# Editing a minibinder against oomycete cytochrome b-c1 complex subunit 7

The target is cytochrome b-c1 complex subunit 7, from Oomycota.

Target sequence: MVLGQIAKLYQKSVAKQLRQLGLRYDDALVETAEVQRAVHWLNRDQSLARTRRLSRAADLSFKRAYLPEEIQNIQEPFNFYLQDKVAEATELADERNKLTKW

Starting binder sequence: DSEYEAELRRTEALLKERYPGAYEKFRAAMDAYKAGDYERFRRIYDEFKEEAAGDPELAEALRAMQRYVVLDYILNN

Every structure and effect on binding here is computed, so treat each as a prediction model's plausible guess rather than a measurement.

## Candidate 1: Q66E

Binder Gln66, in helix 4, becomes glutamate, adding a negative charge with little change in size. The starting design has no reliable placement on the target, so its contacts are unknown.

The candidate underperforms in silico against the parent sequence, meaning the best design so far. Its placement is also uncertain, leaving no contacts to explain the result.

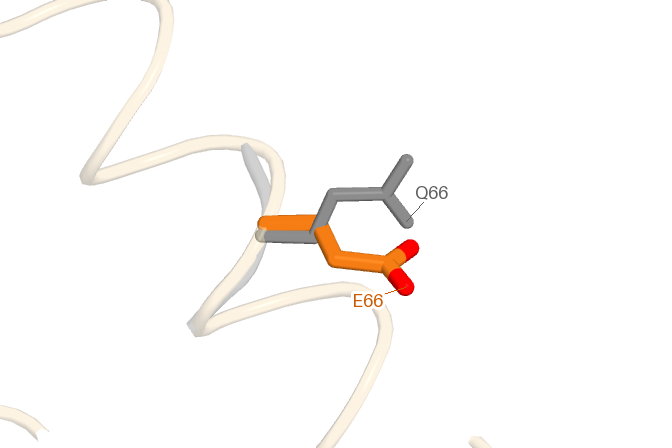
Q66E with the parent laid onto the candidate's pose, the old side chain gray and the new one orange; target residues, blue in close-ups, are too distant to appear here. Each close-up shows one of several predicted models, with close polar atoms joined by dashes; the text counts only contacts that most of the models share.

## Candidate 2: E3K + Y45R + V69K

Three binder residues with no established contacts turn positive: Glu3 in helix 1, Tyr45 in helix 3 and Val69 in helix 4.

Predicted affinity is lower, and the edits are dropped. The model still cannot settle where the binder sits, and no single edit can be blamed.

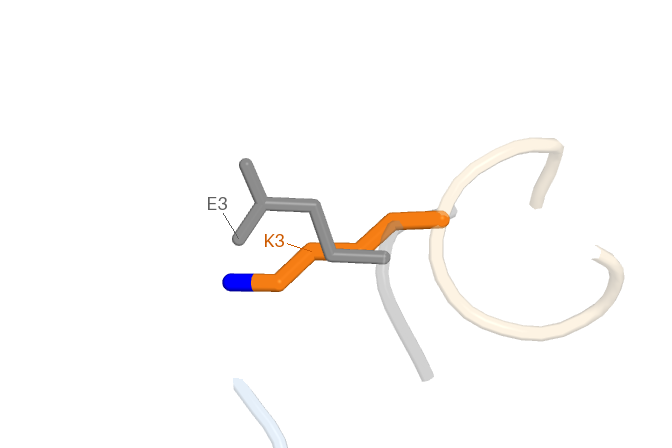
E3K with the parent laid onto the candidate's pose and no target residue near enough to draw.

## Candidate 3: R43E + M65F + Y73F

Binder Arg43 in helix 3 reverses its charge, while Met65 and Tyr73 in helix 4 become phenylalanine. None has a known partner on the target.

This is a poorer predicted binder than the parent sequence. No dependable complex emerges to suggest why.

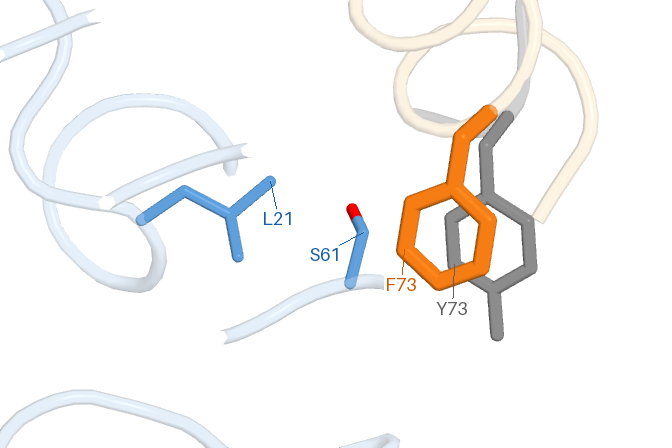
Y73F near target Leu21 and Ser61, with the parent laid onto the candidate's pose.

## Candidate 4: E39Q

Glu39, in the binder's helix 3, trades its negative charge for a neutral amide. Its contacts in the parent sequence are likewise unknown.

The edit is predicted to be deleterious. The binding mode stays unresolved, and so does the cause.

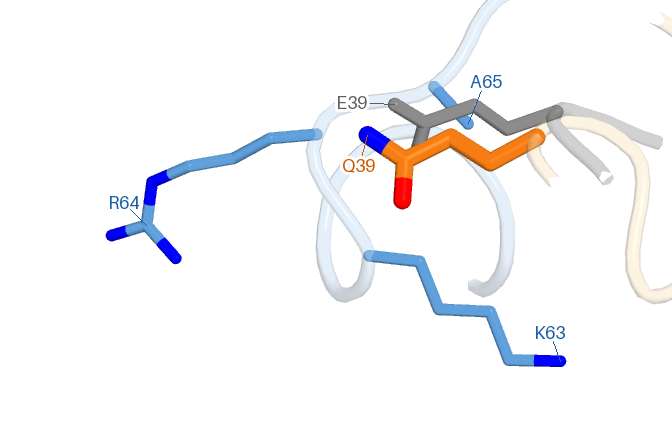
E39Q near target Lys63, Arg64 and Ala65, with the parent laid onto the candidate's pose.

## Candidate 5: Y38K + F41L + I74E

The binder's helix 3 loses the aromatic rings of Tyr38 and Phe41, and its Ile74 in helix 4 becomes acidic. No contacts can be assigned to the old residues.

The candidate comes out behind in the prediction, with no trustworthy structure to interpret. The starting design remains the parent sequence.

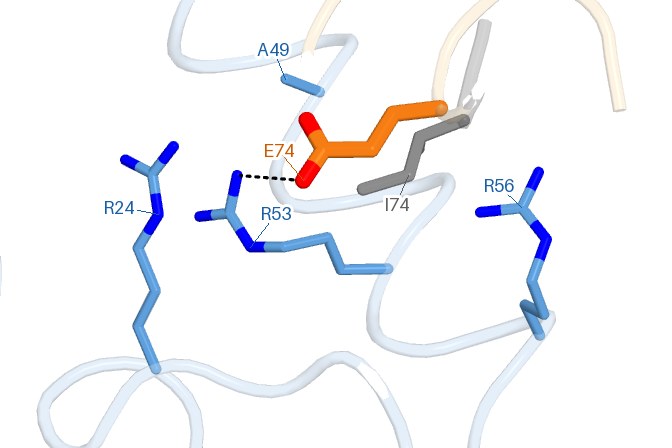
I74E near target Arg24, Ala49, Arg53 and Arg56, with the parent laid onto the candidate's pose.

## Candidate 6: Y4F + Q66R + V69S

Binder Tyr4 in helix 1 loses its hydroxyl. In helix 4, Gln66 becomes positive and Val69 becomes small and polar. Their original contacts are undetermined.

Together the edits lower predicted affinity and are discarded. The placement is again too uncertain to offer a reason.

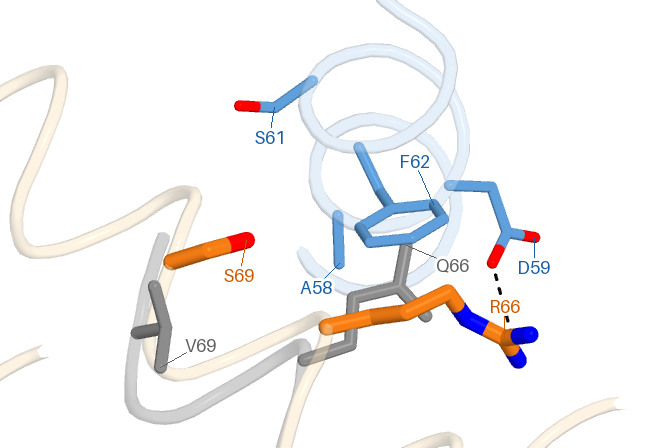
Q66R + V69S near target Ala58, Asp59, Ser61 and Phe62, with the parent laid onto the candidate's pose.

## Candidate 7: R42S

Binder Arg42, a long, positive residue in helix 3 with no established target partner, shrinks to serine.

The candidate outperforms the parent sequence in silico and replaces it. The binder now has a defined placement, with Ser42 resting against target Glu70. Arginine might seem the natural match for glutamate, but size may matter more here: a short side chain plausibly lets helix 3 approach the target more closely.

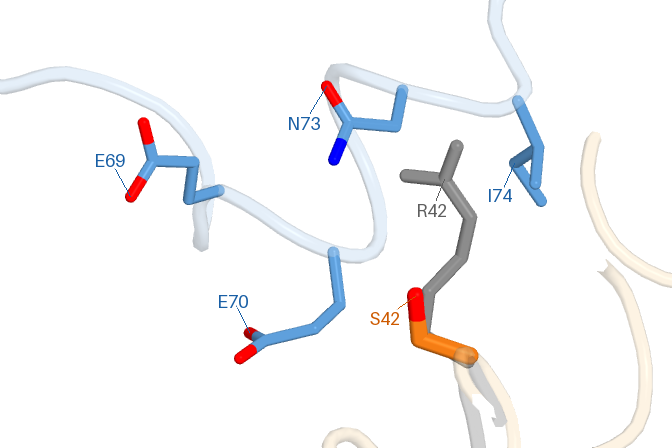
R42S with target Glu69, Glu70, Asn73 and Ile74.

## Candidate 8: S2A + F41L + S42A

Two binder serines become alanine, and Phe41 becomes leucine. Ser2 in helix 1 has no consistent target contact. In helix 3, Phe41 lies against target Ile74 and Ser42 against target Glu70.

Predicted affinity is far lower, so the parent sequence stays. The binder loses its defined placement altogether. Leucine may cover target Ile74 less well than the broad phenyl ring, though the other edits could also be responsible.

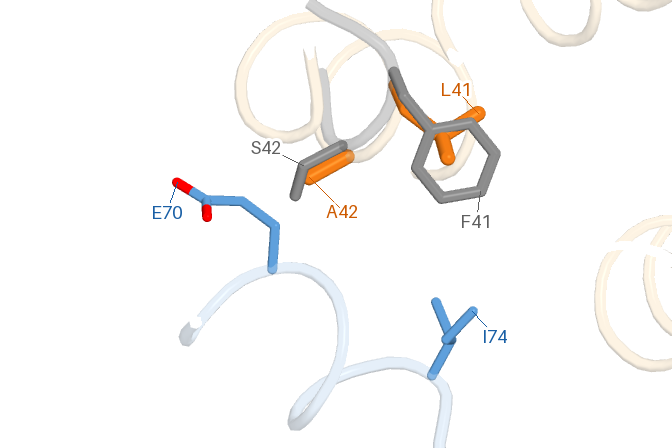
S42A + F41L with target Glu70 and Ile74, the candidate laid onto the parent's pose.

## Candidate 9: S42G + Q66E + I74D

Binder Ser42, next to target Glu70, becomes glycine, and two helix 4 residues turn acidic. Of these, Gln66 hydrogen-bonds to the backbone of target Ile74 and contacts target Glu76. The binder's own Ile74 sits against target Arg52, Arg53 and Arg56, with a backbone hydrogen bond to Arg52.

This candidate comes out far ahead in the prediction, and all three edits carry forward. Binder Asp74 forms salt bridges with target Arg53 and Arg56 and nestles against Ala49 and Arg53. Gly42 only grazes target Glu70, and Glu66 has no lasting contact. Elsewhere, binder Tyr73 gains contacts with target Arg56 and Leu67, and binder Leu75 with target Ala49.

Giving a cluster of positive arginines a negative partner is an appealing explanation, but these edits arrive together, so none can take sole credit. Q66E alone was unfavorable in the starting design, as was the combination containing I74E, so an acid at either position is no guarantee.

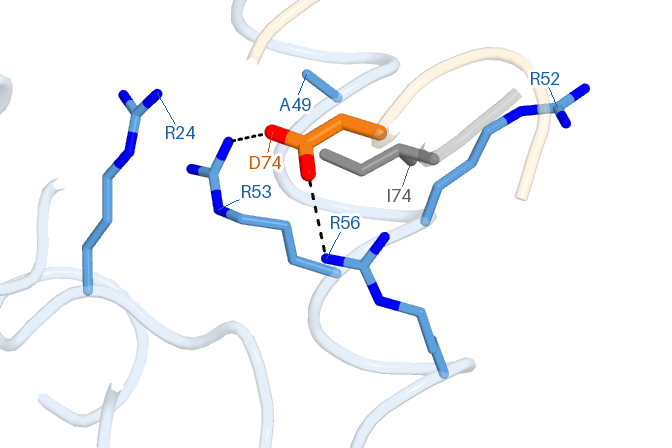
I74D with target Arg24, Ala49, Arg52, Arg53 and Arg56.

## Candidate 10: A35S

Binder Ala35, in helix 2, gains a hydroxyl. The alanine makes no regular contact with the target.

The edit is predicted to be roughly neutral and is not kept. Serine does not engage the target either, which probably explains why so little changes.

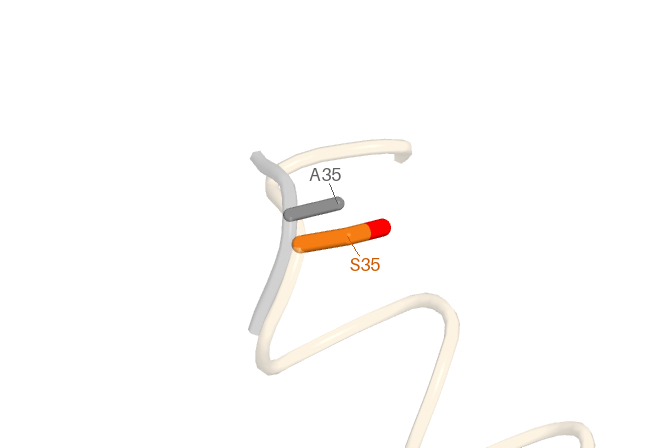
A35S, with no target residue near enough to draw.

## Candidate 11: F41Y

Binder Phe41, whose ring extends from helix 3 to target Ile74, becomes tyrosine.

The result is a far poorer predicted binder, and phenylalanine stays. The binder docks differently, with Tyr41 meeting target Pro68 instead. A buried hydroxyl needs both room and a hydrogen-bond partner, and the original hydrophobic contact may offer neither.

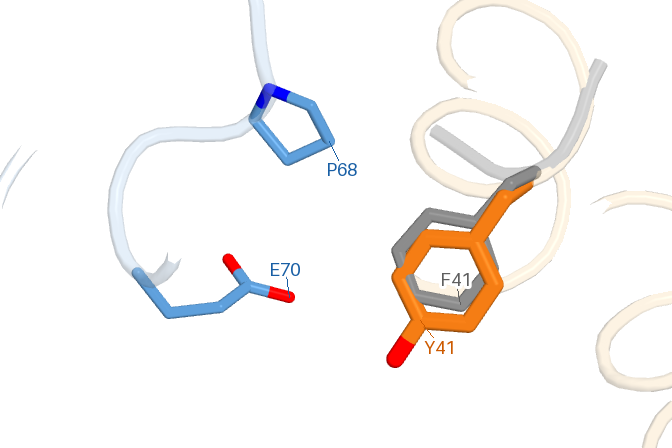
F41Y with target Pro68 and Glu70, the parent laid onto the candidate's pose.

## Candidate 12: N76L

Near the end of helix 4, binder Asn76 becomes hydrophobic leucine. The asparagine just brushes target Arg52.

The candidate underperforms by a wide margin in silico and is set aside. The binder shifts position, and Leu76 finds no stable partner. One faint lost contact hardly explains so large an effect. Asparagine often helps terminate helices, so it may shape this end of the binder, but that is speculation.

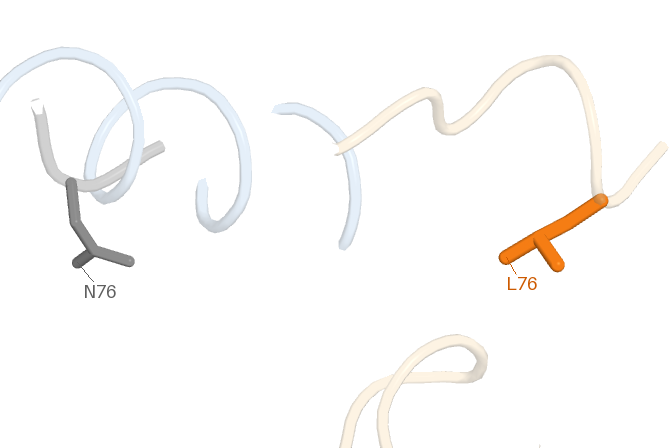
N76L with the parent laid onto the candidate's pose and no target residue within drawing range.

## Candidate 13: L75W

Binder Leu75, in helix 4, grows into tryptophan. The leucine fits against target Leu48 and Ala49 and makes a backbone hydrogen bond to target Arg52.

The edit is predicted to be strongly deleterious. Despite its size, Trp75 only skims target Leu48 and Arg52, and neighboring binder Asp74 loses its contact with target Ala49. The rigid double ring seems too bulky for this spot.

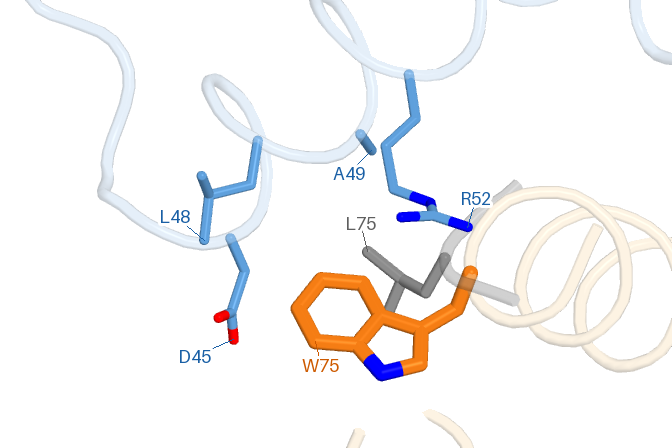
L75W with target Asp45, Leu48, Ala49 and Arg52.

## Candidate 14: L75S

The same binder Leu75 now shrinks to serine, giving up the side chain that meets target Leu48 and Ala49.

Predicted affinity is much lower, and leucine is retained. Ser75 holds no persistent contact, and the binder adopts another arrangement. Taken with the tryptophan result, this suggests that the patch suits a medium-sized hydrophobic residue, long enough to reach but compact enough to fit.

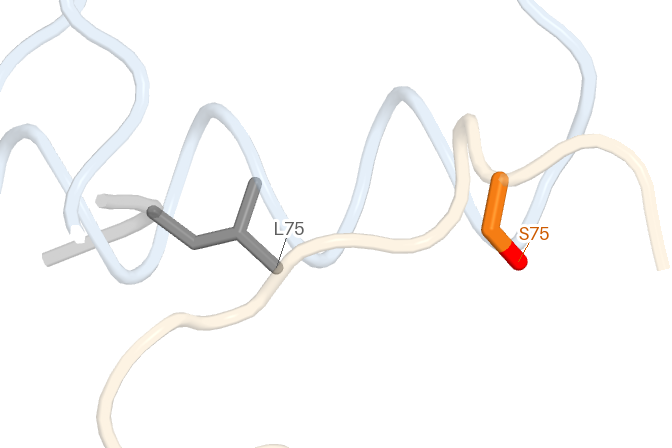
L75S with the parent laid onto the candidate's pose and no target residue close enough to show.

## Candidate 15: V69I

Binder Val69, in helix 4, leans against target Ile74. Isoleucine keeps its branched, hydrophobic character and adds one carbon.

The candidate is a better predicted binder and becomes the parent sequence. Ile69 contacts the same target residue, so the gain probably reflects a snugger fit at an existing contact.

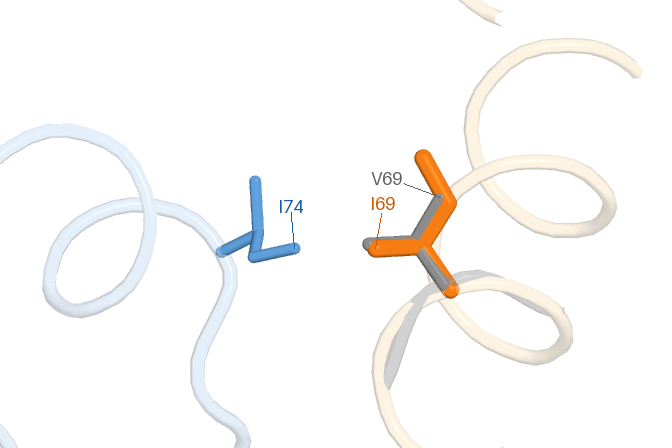
V69I with target Ile74.

## Candidate 16: D1H + E12L + D74I

Binder Asp1, in the N-terminal loop, lightly contacts target Asp45 and becomes histidine. Glu12, in helix 1, has no regular target partner and becomes leucine. Asp74 reverts to isoleucine; in the parent sequence it has salt bridges to target Arg53 and Arg56, close contacts with Ala49 and Arg53, and a backbone hydrogen bond to Arg52.

The candidate comes out far behind in the prediction and can no longer be placed reliably. Losing the salt bridges is the likeliest cause and would agree with candidate 9, although position 74 again changes alongside two others.

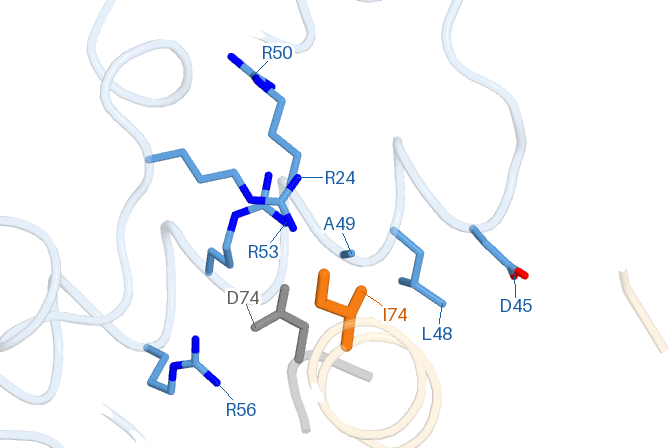
D74I near target Ala49, Arg53, Arg56 and surrounding residues, with the candidate laid onto the parent's pose.

## The final design: R42G + Q66E + V69I + I74D

The best design overall is candidate 15: DSEYEAELRRTEALLKERYPGAYEKFRAAMDAYKAGDYERFGRIYDEFKEEAAGDPELAEALRAMERYIVLDYDLNN

It far outperforms the starting design in silico, and its interface is predicted with confidence.

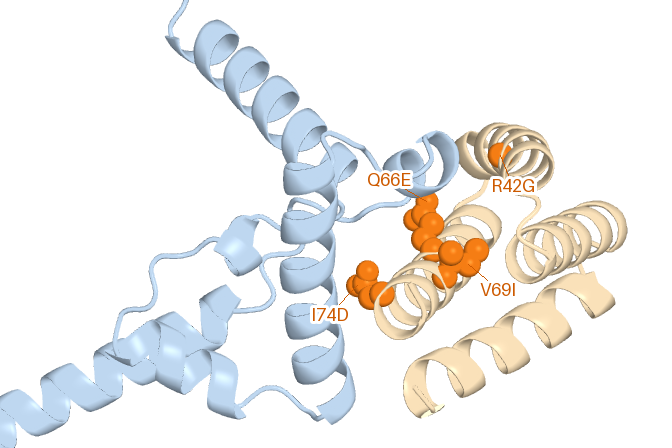
The whole final complex, with the target pale blue, the binder pale orange and side chains that differ from the start as orange spheres.

## What this target wants from a binder

The predictions favor hydrophobic cover for target Ile74, supplied by binder Phe41, Tyr45, Ile69 and Val70. Phenylalanine is preferred to tyrosine at position 41, and isoleucine to valine at 69. Aromatic residues extend this surface, though none of the following is tested alone: binder Tyr33 meets target Ile71, Tyr38 meets target Pro68, Glu70 and Ile71, and Tyr73 meets target Arg56, Leu67 and Ile71. At binder position 42, beside target Glu70, the favored designs have a small residue, serine or glycine.

Along the target's arginine-rich helix, the best predicted binders place Asp74 against target Arg53 and Arg56, with a backbone hydrogen bond to Arg52 in the final design. Next door, binder position 75 favors leucine against target Leu48 and Ala49, while binder Leu71 rests on target Asp45.

The predictions argue against arginine at binder position 42, an added hydroxyl at 41, a very bulky or small polar residue at 75, and leucine in place of Asn76. Removing the negative charge at 74 also looks costly, though that evidence comes only from combined edits.